A single tryptophan marks the binding site on the target, a cold shock-like protein from 16SrX. It sits on a strand near several phenylalanines and an arginine, bordered by loops rich in charged residues. The binder is an antibody Fv. All structures here are models, and each outcome reflects a computed assessment of the interface, not a measurement of affinity.

Target sequence: MSEKETKHCTEKIKGVCRWFNKDKGFGFLQKLDSDSQDIFFHQTDIKCEGFRSLDEGEEVEFTLVQGEKGPQAIEIVRFTKQSIK

Starting antibody: VH: EVQLQESGPSLVKPSQTLSLTCSVTGDSIYVYMWSWIRKFPGNKLEYMGYILWDDENYYHPSLKSRISITRDTSKNQHYLQLSSVTTEDTATYYCANSDFLYWGEGTLVTVSA VL: DIVLTQSPATLSVTPGDSVSLSCRASQSVKLLFHWYQQKSHESPRLLIKYVSLSLSGIPSRFSGSGSGTDFTLSINSVETEDFGMYFCQQDHKSSATFGGGTKLEIK

Predicted starting complex, target first:
Amino acid sequence: MSEKETKHCTEKIKGVCRWFNKDKGFGFLQKLDSDSQDIFFHQTDIKCEGFRSLDEGEEVEFTLVQGEKGPQAIEIVRFTKQSIK
Amino acid sequence: EVQLQESGPSLVKPSQTLSLTCSVTGDSIYVYMWSWIRKFPGNKLEYMGYILWDDENYYHPSLKSRISITRDTSKNQHYLQLSSVTTEDTATYYCANSDFLYWGEGTLVTVSA
Amino acid sequence: DIVLTQSPATLSVTPGDSVSLSCRASQSVKLLFHWYQQKSHESPRLLIKYVSLSLSGIPSRFSGSGSGTDFTLSINSVETEDFGMYFCQQDHKSSATFGGGTKLEIK
Repeated sequence: MSEKETKHCTEKIKGVCRWFNKDKGFGFLQKLDSDSQDIFFHQTDIKCEGFRSLDEGEEVEFTLVQGEKGPQAIEIVRFTKQSIK
Repeated sequence: EVQLQESGPSLVKPSQTLSLTCSVTGDSIYVYMWSWIRKFPGNKLEYMGYILWDDENYYHPSLKSRISITRDTSKNQHYLQLSSVTTEDTATYYCANSDFLYWGEGTLVTVSA
Repeated sequence: DIVLTQSPATLSVTPGDSVSLSCRASQSVKLLFHWYQQKSHESPRLLIKYVSLSLSGIPSRFSGSGSGTDFTLSINSVETEDFGMYFCQQDHKSSATFGGGTKLEIK
């Protein structure tokens, strides 16, 4: 049994990929449900079975954390049929 | 709380290079992309291009041979250079952040002999 | 190249009327589609991003809808402060473009 996961569940957020550089392995998301600044992500934080990449305009869900240079996204999953509330 | 302000000459002669500065105040660490847009007489808007936080550029194909967008992070400034201008480059020039939530006030540049 | 076509070019209305502004894209833009207002002597103001997300501080009378290639900005009960230019935009990194605009003016 664990307490509420502050690392993973501090915030579940819907977002959209604004830019992704496949050669450098990083990109930026923006939130879909509030005004927000750009949110950095690294390809290793994309949770998928295949290629770890996102296309511009792809909708995702993610956990927001505070990174070294500002807000950062982890636990990034492509938006599917599952509803998050 | 990001504010942008364009500056530069208001009059440029044909064949010269138009050079503009965008000065940013507020928190620029969270913005990955800075853009330049211009509005022609007749209210047409044209997206000119951008610079990313890692200094990669995109330039609109129609401008690609004449445009340069650079930045100086220590001054929180981005720069637009447009070479070989003609009277068709007369426009109000804006800088904006990555999601176009924050725009500068715009600066009118007239290209005239 | 993605072309955005706005219609009508000019819309003359009386305050209190409800109106719809149209923007059509030459190909699908997913959800990277936004609406701006520009009043005389002002910079563009973002009203709606990602098709239908209203920004903080934007009056609730403004709403966005659409899918595929057809998008609509609706203004319920136009107020005198709403007159001005309205632009649609798609903003893929390599193909960002604006529509030609709709002028909303008093009848």

Numbering is sequential along each chain. Antibody residues are labelled heavy or light, and all others belong to the target. In the starting model, heavy L52 rests on the tryptophan, W19, while heavy Y32 and W53 meet the phenylalanines. Heavy D54 and E56 pair with target K24, light D91 pairs with R18, and light L31 and Y50 cover V16. Each trial is compared with the parent sequence, the best design up to that point.

## Trial 1

Heavy Y to M at position 32, light L to E at position 32 and light L to I at position 55 are together predicted to destabilize the complex severely. In the parent sequence, heavy Y32 in CDR-H1 lies against target F28 and D38, light L32 in CDR-L1 touches R18, E56 and G57, and light L55 has no lasting contact. The variant yields no reliable pose. A glutamate near target E56 may be repelled, but no edit can be singled out.

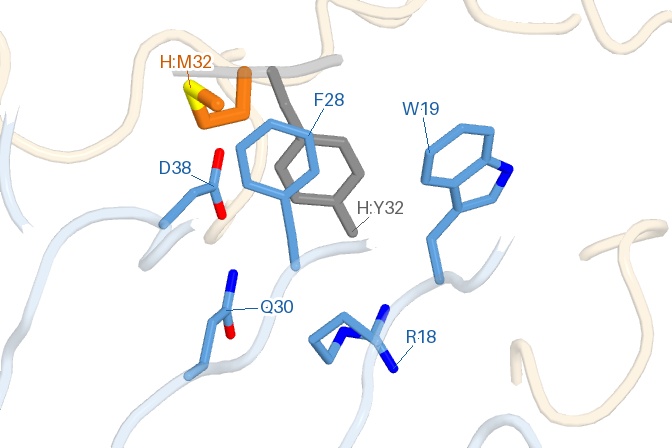
Heavy Y to M at position 32, overlaid on the earlier pose near target F28 and D38, with the old side chain gray, the new one orange and target residues blue. Dashes in these pictures mark polar contacts in a single prediction; a bond that most other predictions lack is treated as absent in the text.

## Trial 2

With heavy Y to W at position 30, heavy V to Q at position 31 and light K to Y at position 30, predicted affinity is essentially unchanged. The heavy position 30 ring moves from target G70 and P71 to F28, which heavy W53 leaves, so one aromatic contact may simply replace another. Heavy Q31, like the valine, only grazes D38, and light Y30 gives up the lysine's contact with G57. The parent sequence stays.

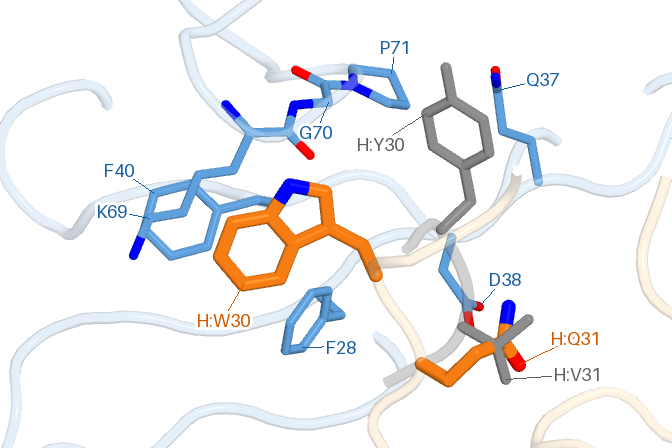
Heavy Y to W at position 30 and V to Q at position 31, with target F28, D38, G70 and P71.

## Trial 3

Heavy S to G at position 98, light K to R at position 30 and light L to R at position 53 give a predicted gain and are carried forward. In CDR-H3, the serine's hydrogen bond to target D38 gives way to a glycine backbone bond to R18, and neighbouring heavy D99 now bonds to Q30. Light R30 keeps the contact with G57, while light R53 stays on target L32 but leaves D33. Glycine may let the loop settle closer, although the three edits share the credit.

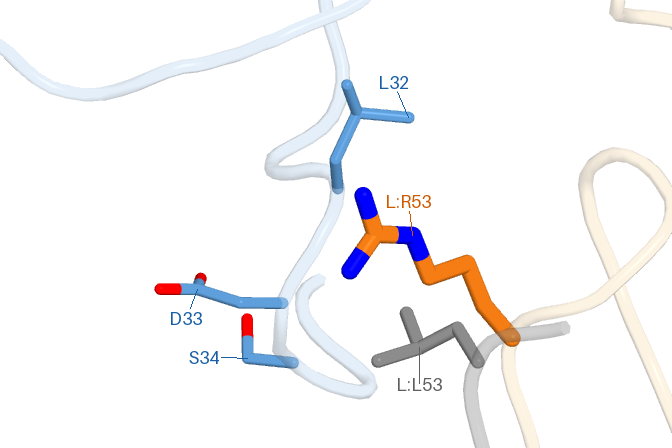
Light L to R at position 53, beside target L32, D33 and S34.

## Trial 4

Light L to W at position 31 decreases predicted affinity and is dropped. The leucine, in CDR-L1, spans target V16 and E59, whereas tryptophan keeps only E59. Light R30 also loses G57, and heavy Y50 loses its hydrogen bond to W19. The large ring probably fits poorly here, and new heavy-chain contacts with K69 do not compensate.

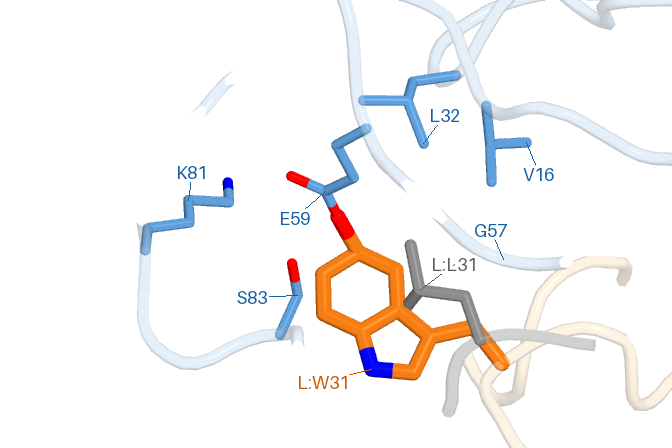
Light L to W at position 31, near target V16, G57 and E59.

## Trial 5

A variant with heavy Y to L at position 30, heavy V to L at position 31 and light S to A at position 56 ranks lower. Heavy L30 touches target K69 instead of G70 and P71, and neither side chain at heavy position 31 holds a contact. In CDR-L2, alanine keeps the backbone bond to D35 but lacks the hydroxyl that also bound it. Heavy M33 and Y50 lose contacts with W19, which may contribute too.

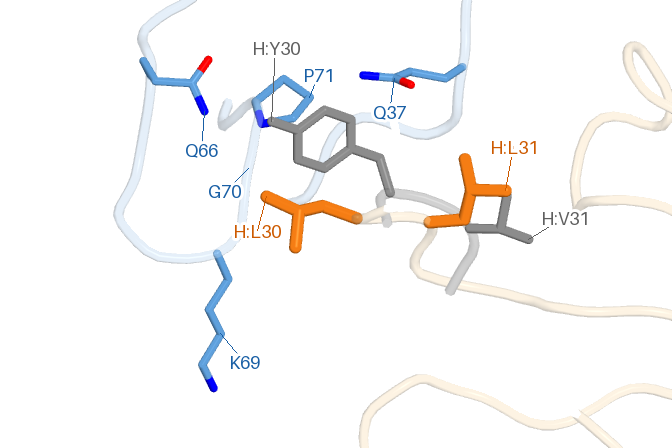
Heavy Y to L at position 30 and V to L at position 31, near target K69, G70 and P71.

## Trial 6

Heavy L to A at position 52 is predicted to be harmful. This CDR-H2 leucine lies against target W19, which alanine is too short to reach. The heavy Y50 bond to W19 and the heavy Y32 contact with F40 also disappear. Since the edit stands alone, it suggests that hydrophobic cover over the tryptophan matters.

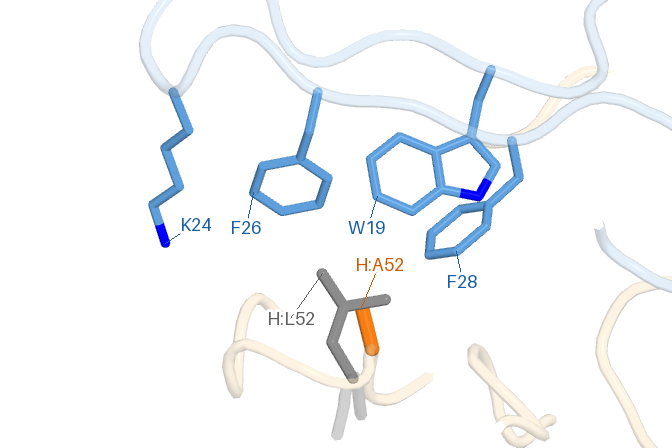
Heavy L to A at position 52, with target W19, K24, F26 and F28.

## Trial 7

A large predicted loss follows heavy G to F at position 98, light L to F at position 32 and light S to R at position 56. The variant cannot be placed on the target with confidence. In the parent sequence, heavy G98 and light L32 both meet target R18, and light S56 bonds to D35. Two added rings may crowd the arginine, but there is no dependable model to confirm this.

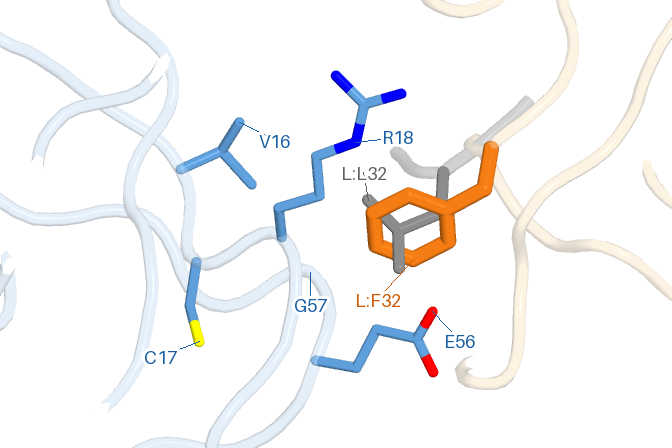
Light L to F at position 32, near target V16, R18, E56 and G57.

## Trial 8

Heavy D to N at position 99 is predicted to stabilize the complex and enters the parent sequence. The CDR-H3 aspartate touches target R18 and bonds to Q30, but sits close to the like charge of D38. Asparagine keeps those contacts and adds a hydrogen bond to the S36 backbone, while light K49 gains bonds to the backbone of K31 and S34. Removing the repulsion without changing size is the likely benefit.

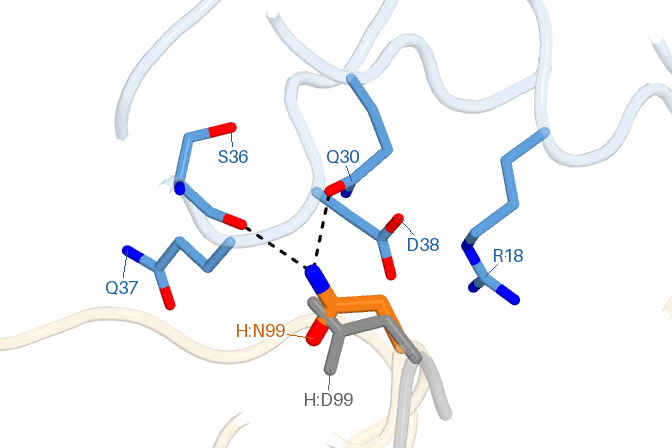
Heavy D to N at position 99, among target R18, Q30, S36 and D38.

## Trial 9

Heavy Y to L at position 32, heavy W to F at position 53 and light K to G at position 93 are jointly predicted to be harmless, with no gain to carry forward. Heavy L32 still covers target F28, D38 and F40, though it lacks the tyrosine's bond to the P71 backbone. Heavy F53 lies on F26, F28 and F40, whereas the tryptophan in the current parent model touches K69. Light position 93 bonds to target E56 through its backbone, which glycine preserves.

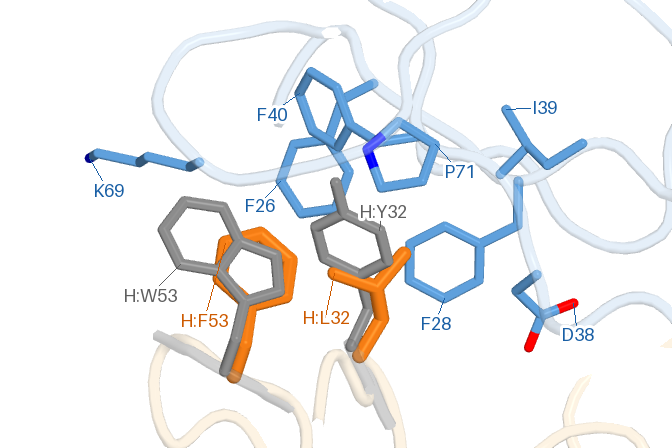
Heavy Y to L at position 32 and W to F at position 53, with target F26, F28, F40 and P71.

## Trial 10

On its own, heavy W to F at position 53 leaves the ranking about level and is not kept. The CDR-H2 ring again trades target K69 for F26, F28 and F40. Either aromatic side chain seems acceptable, and the added ring contacts bring no predicted advantage.

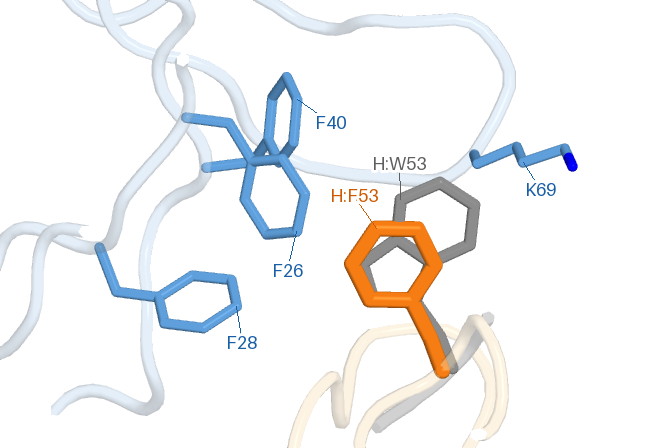
Heavy W to F at position 53, near target F26, F28, F40 and K69.

## Trial 11

Predicted affinity decreases with heavy Y to L at position 32, light R to Q at position 53 and light S to D at position 94. Heavy L32 behaves as in trial 9, which points toward the light edits. Light Q53 still touches target L32 but cannot form the salt bridge that the arginine now makes with D33. In CDR-L3, light D94 loses the serine's bond to target E56, plausibly through charge repulsion.

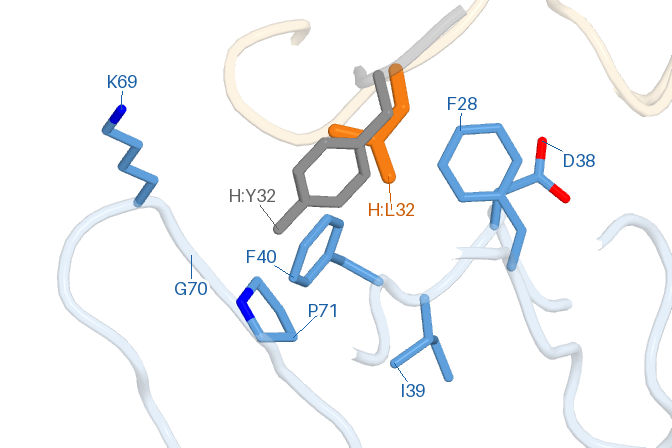
Heavy Y to L at position 32, with target F28, D38, F40 and P71.

## Trial 12

Heavy Y to R at position 50, light D to Y at position 91 and light S to K at position 94 are predicted to destabilize the complex. Heavy position 50 only brushes target W19 with either side chain. Light Y91 lies against R18 in place of the aspartate's salt bridge, and light K94 rests on W19 instead of bonding to E56. The lost polar contacts or the added bulk could be responsible.

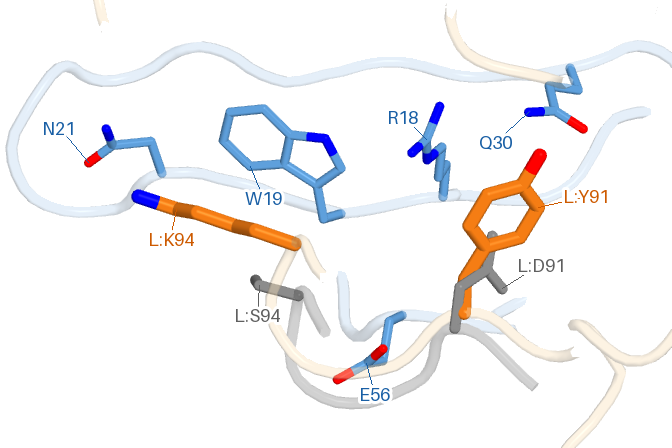
Light D to Y at position 91 and S to K at position 94, near target R18, W19 and E56.

## Trial 13

The combination of heavy G to R at position 98, light L to R at position 31 and light S to G at position 94 ranks far lower. Heavy R98 keeps the backbone bond to target R18 but brings a positive charge next to it, and heavy N99 loses its bond to Q30. Light R31 makes no lasting contact, despite the acidic E59 that the leucine touched. Light G94 has no hydroxyl for target E56. Repulsion and lost contacts probably add up.

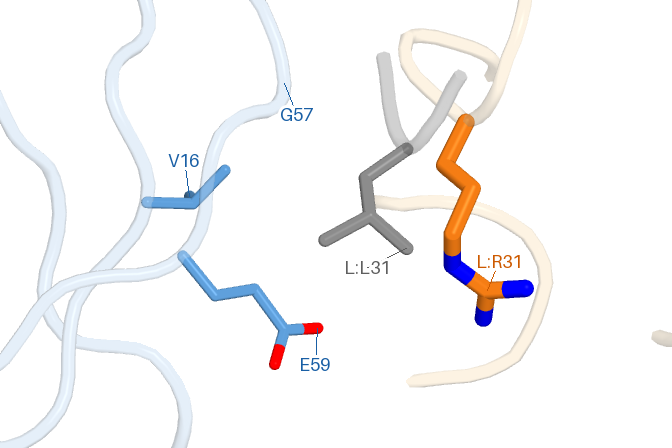
Light L to R at position 31, near target V16, G57 and E59.

## Trial 14

Predicted affinity increases with heavy V to I at position 31, light L to A at position 55 and light D to G at position 91, and all three are kept. The valine only skims target Q37, whereas isoleucine packs against F40 and K69. Heavy Y50 gains packing on W19, while heavy Y32 shifts from F28 and F40 toward Q37. Light A55 largely withdraws from D35, and light G91 gives up the salt bridge to R18. That bridge is evidently dispensable here. Better packing may explain the gain, though no edit is isolated.

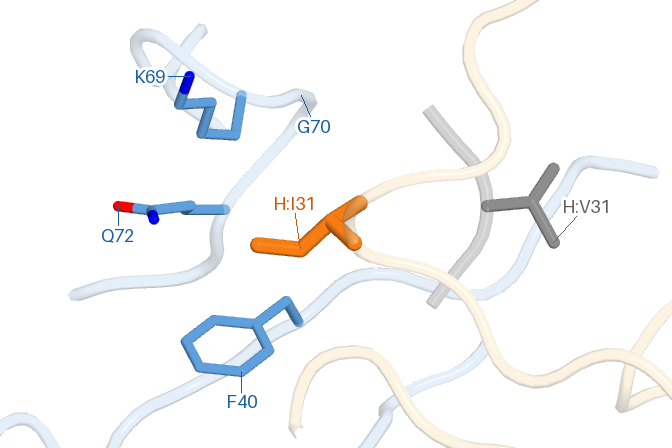
Heavy V to I at position 31, with the old binder overlaid on the new pose near target F40 and K69.

## Trial 15

Light A to N at position 55 brings a predicted loss. The CDR-L2 alanine hardly reaches target D35, and asparagine finds no steady partner, so local contacts do not explain the result. Farther away, heavy I31 loses F40 and K69, which suggests a shift in the overall pose.

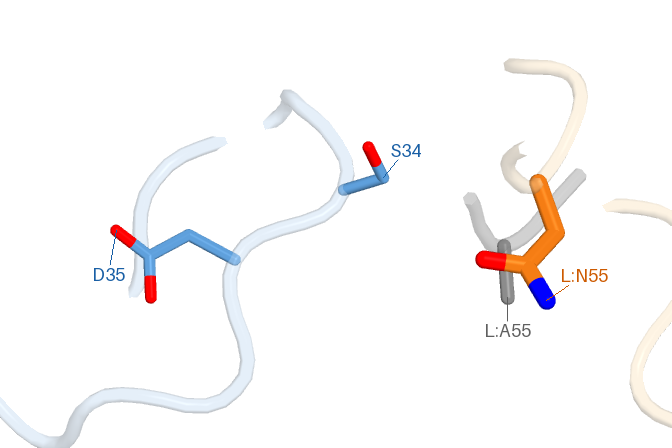
Light A to N at position 55, beside target S34 and D35.

## Trial 16

Heavy W to F at position 53, light H to K at position 92 and light S to D at position 94 are together predicted to be harmful. The heavy ring keeps target F26 and exchanges F40 for F28. Light K92 packs against E56, which the histidine only grazed, but light D94 loses the serine's backbone and side-chain bonds to that residue. The heavy edit was neutral in trial 10, so the aspartate is a reasonable suspect, as in trial 11.

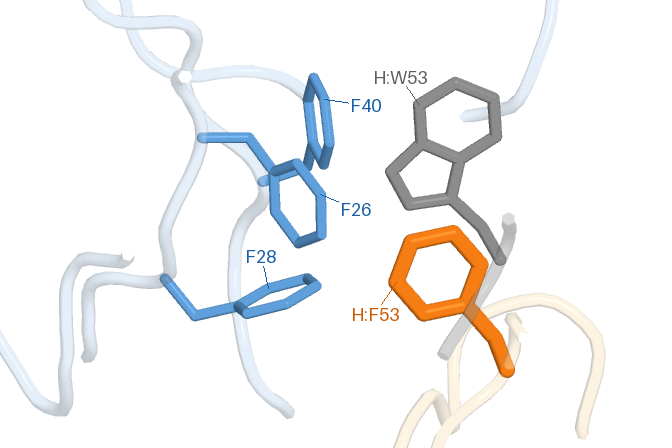
Heavy W to F at position 53, against target F26, F28 and F40.

## Trial 17

The variant with heavy N to Y at position 97 ranks lower. The CDR-H3 asparagine both touches and hydrogen bonds to target Q37, whereas tyrosine holds no contact, and heavy I31 again loses F40 and K69. A compact amide appears to suit this spot better than a large ring.

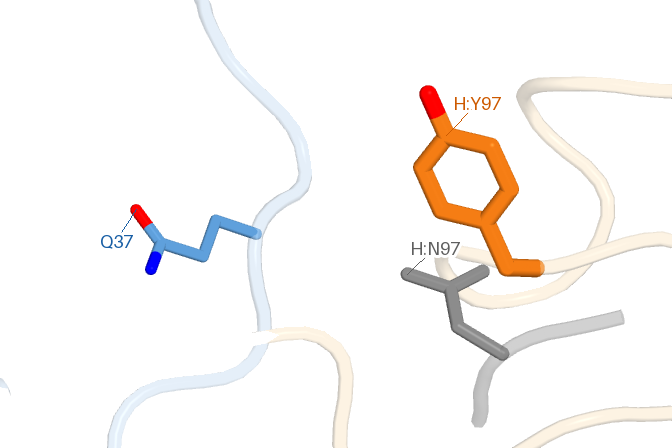
Heavy N to Y at position 97, beside target Q37.

## The final design and its target

The best design is that of trial 14, which ranks far above the start and has a confidently predicted interface. It carries heavy I31, G98 and N99, with light R30, R53, A55 and G91.

Final antibody: VH: EVQLQESGPSLVKPSQTLSLTCSVTGDSIYIYMWSWIRKFPGNKLEYMGYILWDDENYYHPSLKSRISITRDTSKNQHYLQLSSVTTEDTATYYCANGNFLYWGEGTLVTVSA VL: DIVLTQSPATLSVTPGDSVSLSCRASQSVRLLFHWYQQKSHESPRLLIKYVSRSASGIPSRFSGSGSGTDFTLSINSVETEDFGMYFCQQGHKSSATFGGGTKLEIK

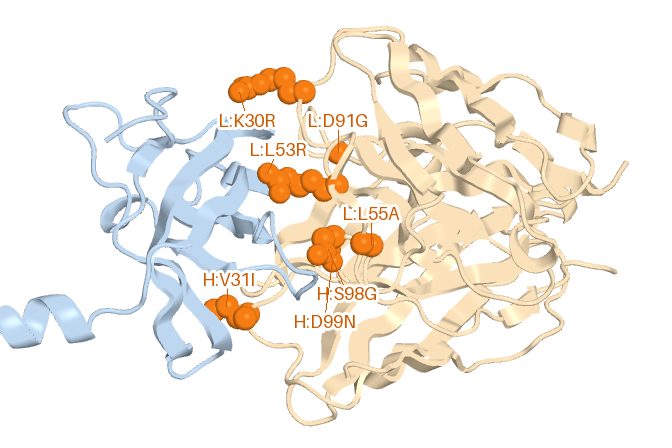
The final complex, with the target pale blue, the binder pale orange and side chains that differ from the start as orange spheres.

The predictions favor hydrophobic cover over the target's aromatic strands: leucine at heavy 52 on W19, tryptophan or phenylalanine at heavy 53 on F26, and possibly isoleucine at heavy 31 on F40. Leucines at light 31 and 32 suit the surface around V16. Acidic heavy D54 and E56 pair with target K24 in the final model, although neither is edited.

In CDR-H3, the predictions favor small, uncharged residues: asparagine at heavy 97 for target Q37, glycine at heavy 98 beside R18, and asparagine at heavy 99 for Q30 and S36. On the light chain, the favored designs offer R53 to target D33, S56 to D35 and S94 to E56, with alanine preferred over asparagine at position 55. Support for heavy 31 and 98 and for light 32, 53, 56 and 94 comes only from combined edits.

The predictions argue against like charges near target D38, R18 or E56, against large rings at light 31 and heavy 97, against bulk at heavy 98, and against shortening the side chain that covers W19.